The target is the bacterial Cyclophilin TM1367-like domain-containing protein.

Target sequence: MKRKVKIEGESFYLEFEVEFFDNPTAKKILEKLPIESIVNLWGEEIYFDTGITCPSFNSTLDVEIKDFAYWPQGKCLCIFFGPTPLSNTQKPVPASEVVIVGKVNIESFGLKKVKSGYKIKIE

Starting minibinder sequence: QEERERERMRKLLSQYSKEQLDEIFRQFLEEYKEAGGKYSDAMRRRIRFHYDLLQEDYGEDEEFKDLLEEMEEVLQ

In silico complex, binder last:
Amino acid sequence: MKRKVKIEGESFYLEFEVEFFDNPTAKKILEKLPIESIVNLWGEEIYFDTGITCPSFNSTLDVEIKDFAYWPQGKCLCIFFGPTPLSNTQKPVPASEVVIVGKVNIESFGLKKVKSGYKIKIE
Amino acid sequence: QEERERERMRKLLSQYSKEQLDEIFRQFLEEYKEAGGKYSDAMRRRIRFHYDLLQEDYGEDEEFKDLLEEMEEVLQ
């Protein structure tokens, strides 16, 4: 299931796709679309509050660039596009275990100008 | 299941020196402060999660006392 992601900020607009996987967490998120929120950054991770409680089975610390994930304790969706403050390499290391719910189709360079406070929408 | 998740996270953090953890989490606090005193709920929940983990392992550690106090101030 593909959906659009839009990020808007001061003189900034970006649109790309997310491909949702077929798992209970992804299904719950799809049921709650559209989602609108505010970008937070943590290194090269975008995360944003959804207020949505989702199943958290099969959580992991093993994430890759372009992973789209759900963080249960924060009720956040996350986009990993490079190293985080916990990374020793270019591989992202999440702040906590997440459930991988999909992949984004945008290259990491495209996300490097995204800033905290920008608006994000998934529809 | 949450307890196993916290244990895995604690094991990952144990791979870093105390000095590395202090530096990593102080950078997070600095980014939080740069948000201008209005904090997103997501930022606050992320700080709470790490505070709880650090408090369990380092709550009596003098090297983390200042860091943990700064986290407490943000969480109030």

Nothing here was measured: every structure and every effect on binding is a computed prediction.

## Candidate 1: position 49

Problem: How does the binder swap F49->Q change predicted binding?

Solution: It leaves binding about as is, and the starting design remains the current lead. In helix 3, F49 rests against target Q73 and S96. Glutamine instead meets target W71 and hydrogen-bonds to S96, so polar contact may make up for the lost ring.

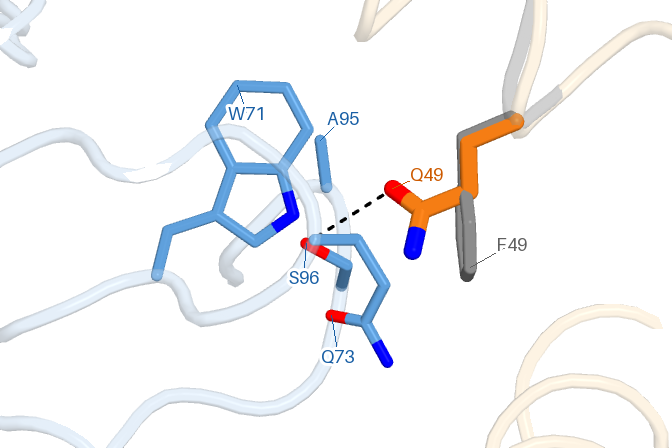
F49->Q near target W71, Q73 and S96, with the old side chain gray, the new one orange and target residues blue. Only one of the repeated predictions is pictured each time, with dashes for its possible hydrogen bonds; the description keeps to bonds found in a majority of the models.

## Candidate 2: position 46

Problem: Is R46->P an upgrade?

Solution: No, a predicted downgrade, and it is dropped. R46, in helix 3, forms a salt bridge with target E45 and lies against Y47, W71 and A95. With proline, the binder cannot be placed reliably. Proline lacks arginine's charge and reach, and probably disrupts the helix too.

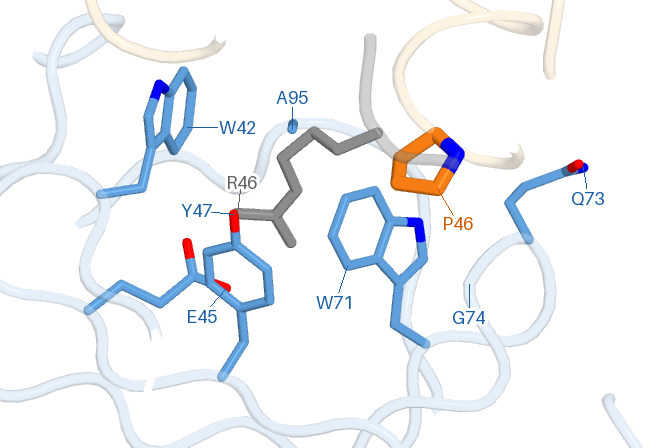
R46->P near target E45, Y47, W71 and A95.

## Candidate 3: positions 1 and 13

Problem: What are Q1->S and L13->Y likely to do to binding?

Solution: Likely diminish it, so neither is kept. The binder's terminal Q1 leans on target F57, and L13 in helix 1 grazes target L86. Neither replacement holds a lasting contact, although binder E5 gains a hydrogen bond to the target's E97 backbone. Either swap could be responsible.

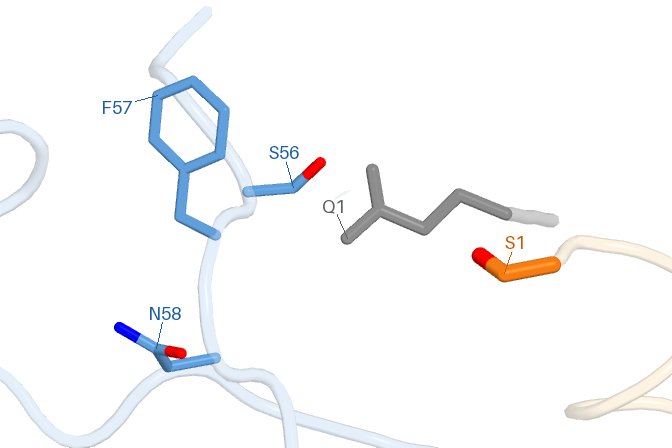
Q1->S near target S56, F57 and N58.

## Candidate 4: position 16

Problem: What would you expect Y16->W to do to binding strength, if anything?

Solution: Probably nothing, and the current lead stands. Binder loop residue Y16 touches target L86 and hydrogen-bonds to its backbone. Tryptophan loses that bond but spreads across L86, S87 and N88, apparently an even trade.

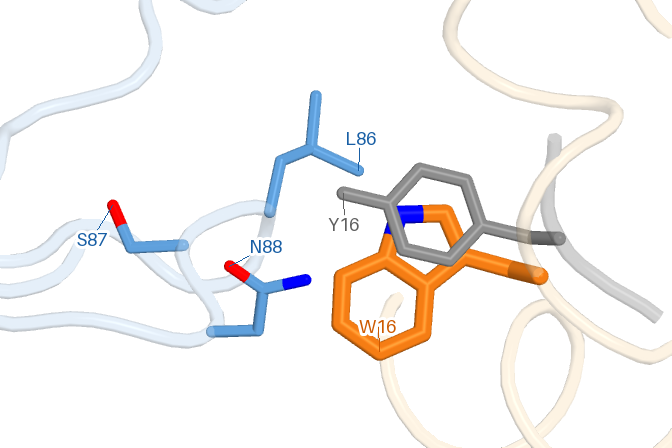
Y16->W near target L86, S87 and N88.

## Candidate 5: positions 9 and 43

Problem: Does the variant with M9->L and M43->Q retain, exceed or fall short of the current lead's binding?

Solution: It roughly retains it in the prediction and is not adopted. M9, in helix 1, nestles against target L61 and A95, while the shorter leucine only brushes them and S96. In helix 3, glutamine meets target N40 just as M43 does.

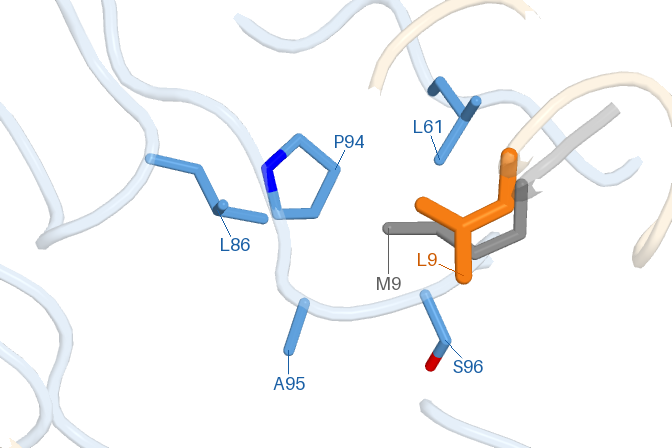
M9->L near target L61, A95 and S96.

## Candidate 6: positions 28 and 46

Problem: How do F28->Y and R46->L change predicted binding?

Solution: They erode it and are discarded. F28, in helix 2, sits against target W42, while binder R46 pairs with target E45. The variant has no dependable placement. Burying a new hydroxyl or removing the positive charge could each be costly, and this pair cannot separate them.

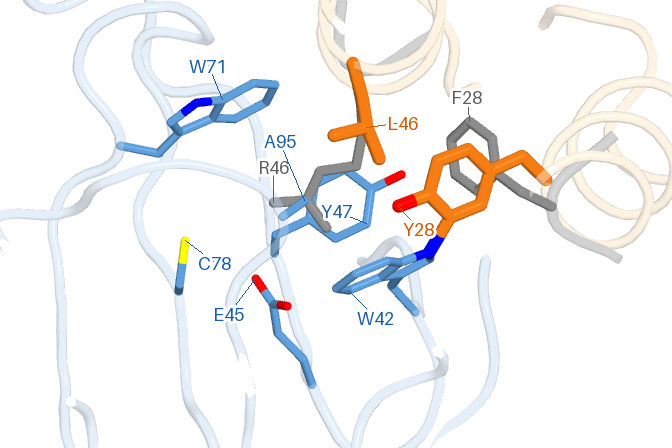
R46->L, made with F28->Y, near target W42, E45, Y47 and W71.

## Candidate 7: position 46

Problem: Is R46->L alone an upgrade?

Solution: No, a predicted downgrade, so arginine stays. Leucine still touches target W71 and A95 but loses Y47 and the E45 salt bridge, and binder M9 slips off target L61. Hydrophobic contact alone seems insufficient here. Since this variant can still be placed, F28->Y may have added to the previous candidate's uncertainty.

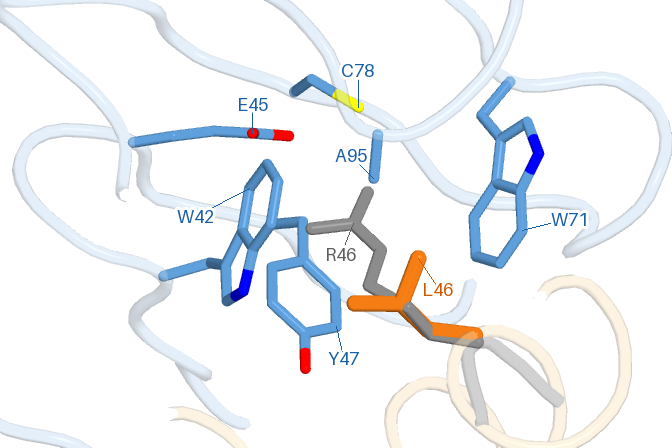
R46->L near target E45, Y47, W71 and A95.

## Candidate 8: position 42

Problem: What is A42->F likely to do to binding?

Solution: Likely diminish it, and it is not kept. The methyl group of A42, in helix 3, fits against target Y47. With phenylalanine, no trustworthy binding arrangement emerges, which suggests too little room for a ring.

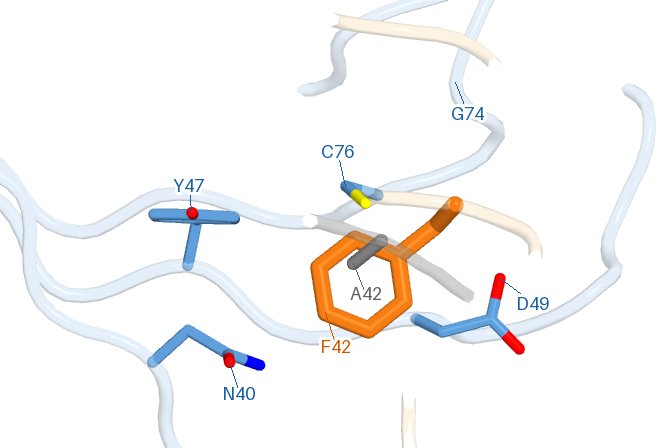
A42->F near target N40, Y47 and C76.

## Candidate 9: position 43

Problem: What would you expect M43->I to do to binding strength, if anything?

Solution: Probably strengthen it greatly, and this becomes the current lead. Both side chains touch target N40, and binder loop residue Y39 gains contact with target S116. The stiffer, branched isoleucine may help settle that neighboring loop, but the contacts hardly explain so large a gain.

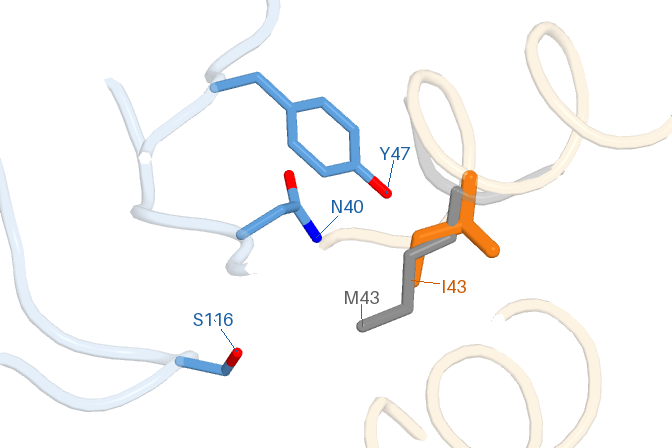
M43->I near target N40, Y47 and S116.

## Candidate 10: positions 31 and 50

Problem: Does the variant with E31->G and H50->F retain, exceed or fall short of the current lead's binding?

Solution: It is predicted to fall far short and is dropped. E31, in helix 2, only skims target L41, W42 and Y47. H50, in helix 3, touches target A95 and hydrogen-bonds to its backbone. The variant's placement is unreliable. Phenylalanine cannot make that bond and glycine can loosen a helix, so both are suspects.

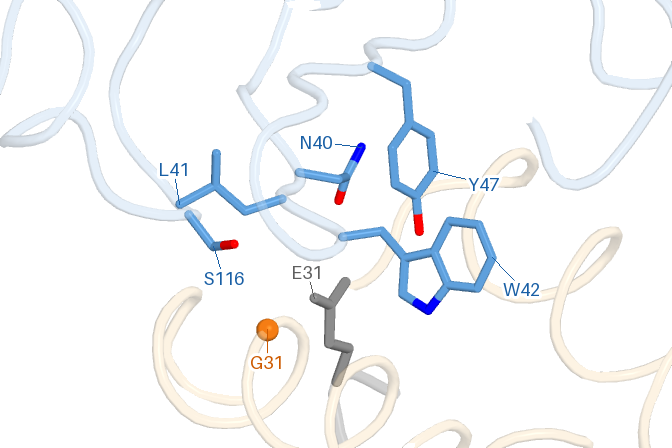
E31->G near target L41, W42 and Y47.

## Candidate 11: positions 5 and 28

Problem: How do E5->N and F28->L change predicted binding?

Solution: They boost it, and both enter the current lead. E5, in helix 1, hydrogen-bonds to target Q73 but sits near the like-charged E97. Neutral asparagine bonds to S59 and E97 instead. Binder L28 only grazes target W42 and Y47, where F28 rested on W42. Binder Q27 also leaves target P85, and binder I43 leaves N40. Relief of charge repulsion plausibly outweighs these losses, though neither swap is isolated.

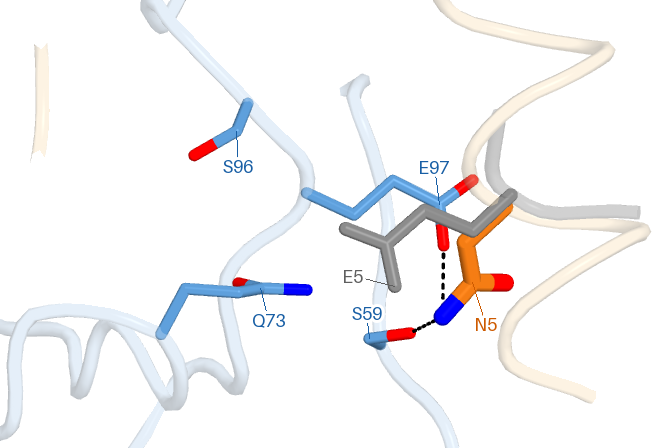
E5->N near target S59, Q73 and E97.

## Candidate 12: positions 8 and 16

Problem: Are R8->N and Y16->H together an upgrade?

Solution: Yes, a predicted upgrade, and the current lead takes both. In helix 1, asparagine replaces R8's salt bridge to target E97 with a hydrogen bond. Histidine preserves Y16's contact and backbone bond with target L86. Binder L12 now reaches L86 too, and binder R46 reaches target W42. Smaller side chains may allow closer seating, but the credit cannot be divided.

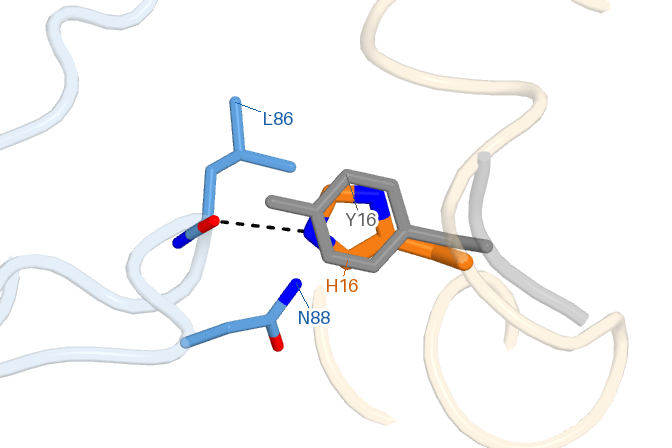
Y16->H near target L86 and N88.

## Candidate 13: positions 4 and 31

Problem: What are R4->N and E31->P likely to do to binding?

Solution: Likely diminish it sharply, so neither is kept. In helix 1, R4 brushes target S59 and E97, and asparagine brushes only E97. Proline loses binder E31's faint contact with target S116. Elsewhere, binder Y39 leaves target N40 and S116 and binder L13 leaves L86, while binder Q27 and I43 regain their partners. Proline distorting helix 2 could explain such widespread shifts, though R4->N may contribute.

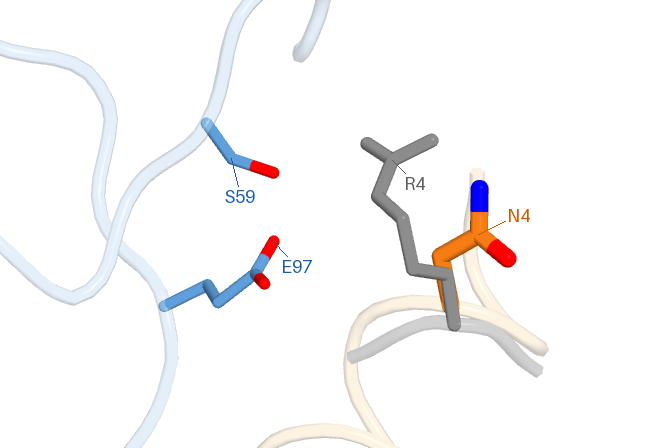
R4->N near target S59 and E97.

## Candidate 14: position 45

Problem: What would you expect R45->K to do to binding strength, if anything?

Solution: Probably nothing, and the current lead keeps arginine. Either residue in this helix 3 position forms a salt bridge with target D49, touches G74 and hydrogen-bonds to its backbone. A long, positive side chain appears sufficient.

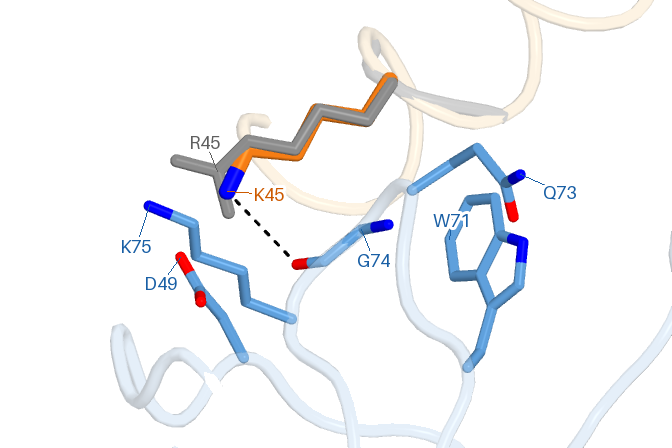
R45->K near target D49 and G74.

## Candidate 15: positions 55 and 70

Problem: Does the variant with Q55->M and E70->D retain, exceed or fall short of the current lead's binding?

Solution: It is predicted to roughly retain it and is not adopted. These binder positions, in helices 3 and 4, make no persistent target contact before or after, which probably explains the tolerance.

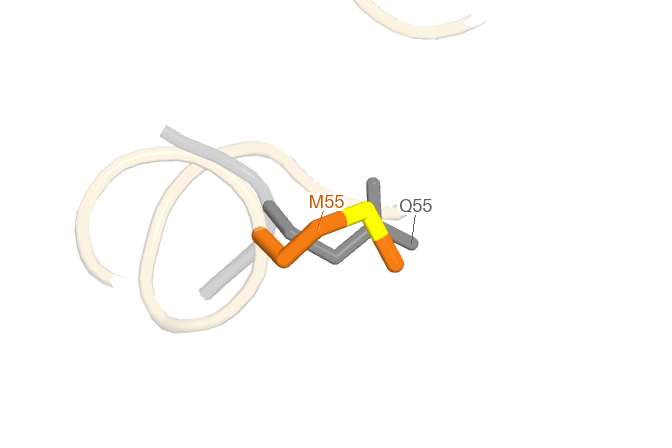
Q55->M, with no target residue close enough to draw.

## Candidate 16: positions 24 and 46

Problem: How do I24->R and R46->K change predicted binding?

Solution: They erode it severely and are discarded. I24, in helix 2, covers target P85 and L86. Arginine touches P85 and bonds to its backbone but gives up L86, as does binder H16. Binder K46 keeps R46's packing partners yet loses the salt bridge to target E45. Both putting charge on a hydrophobic patch and losing that bridge could matter.

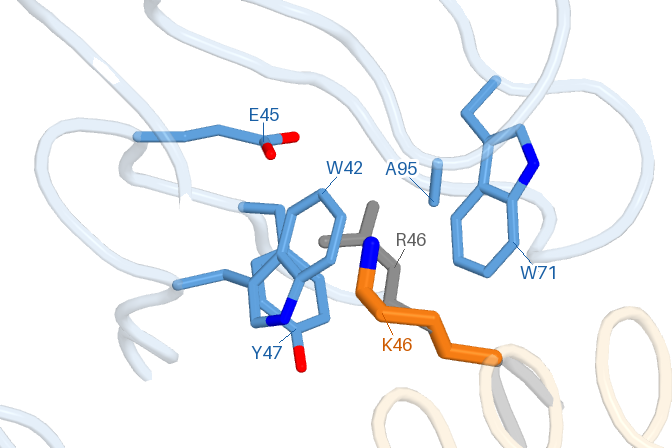
R46->K near target W42, E45, Y47 and W71.

## Candidate 17: positions 15 and 42

Problem: Are Q15->I and A42->T together an upgrade?

Solution: No, a predicted downgrade, and neither is kept. In helix 1, isoleucine brushes target N88, where Q15 has no stable contact. Binder T42 adds target N40 and C76 to alanine's Y47 contact. Binder L12 trades target L86 for L61, and binder D41 no longer sits near the like-charged target D49. Crowding at position 42 would fit the A42->F result, but is not isolated here.

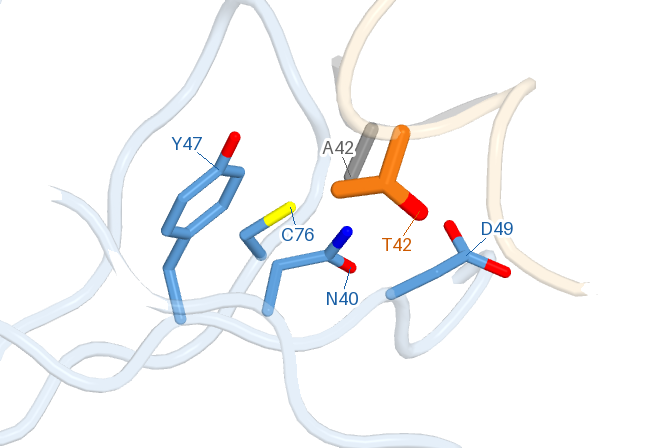
A42->T near target N40, Y47 and C76.

## Candidate 18: positions 1 and 24

Problem: What are Q1->Y and I24->M likely to do to binding?

Solution: Likely diminish it greatly, so the current lead stands. Binder Q1 now hydrogen-bonds to the target's S56 backbone. Tyrosine instead spreads over S56, S59, P72, Q73 and E97, bonding to Q73 and the E97 backbone. Binder M24 adds target W42 to isoleucine's P85 and L86. Binder R4 and N5 gain hydrogen bonds, while binder L12 loses target L86. These mostly richer contacts do not explain the drop.

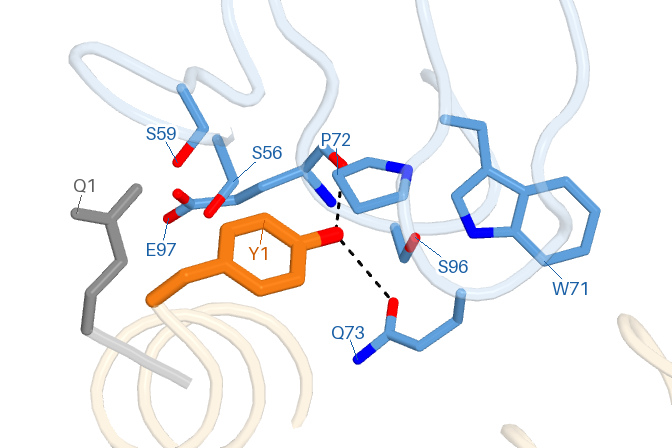
Q1->Y near target S56, S59, P72, Q73 and E97.

## What this target wants

The best design is candidate 12, carrying E5->N, R8->N, Y16->H, F28->L and M43->I. It has a confidently modelled interface and is predicted to bind far better than the start.

Final sequence: QEERNRENMRKLLSQHSKEQLDEIFRQLLEEYKEAGGKYSDAIRRRIRFHYDLLQEDYGEDEEFKDLLEEMEEVLQ

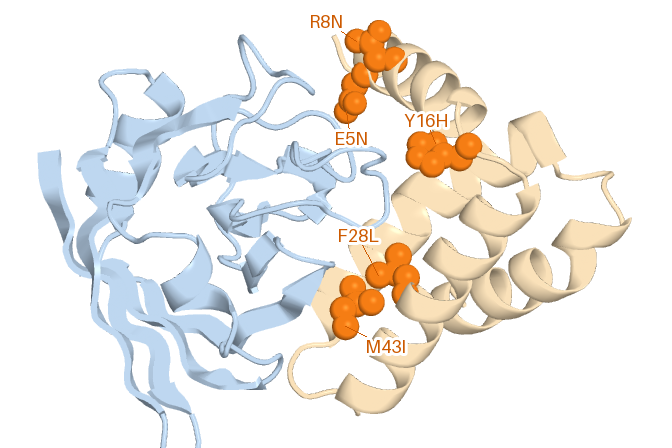
The final complex, with the target pale blue, the binder pale orange and the changed side chains as orange spheres.

In binder helix 3, the predictions favor arginine at 46, pairing with target E45 while lying against W42, Y47, W71 and A95. They favor arginine or lysine at 45 for target D49, a small alanine at 42 against Y47, and histidine at 50 for the A95 backbone, though 50 is never varied alone. Position 49 accepts phenylalanine or glutamine. Isoleucine at 43 gives the clearest single gain, perhaps by supporting binder Y39 near target S116.

Elsewhere, the predictions favor neutral asparagines at binder 5 and 8 beside target E97, and histidine at 16 for the L86 backbone, although each arrives with another swap. Hydrophobic binder residues M9, L12, L13 and I24 cover the target surface formed by L61, P85, L86, V93 and A95.

The predictions argue against proline within these helices, bulk at 42 and replacing R46, and more tentatively against an acid facing target E97 or replacing I24. Added contacts alone do not ensure better predicted binding.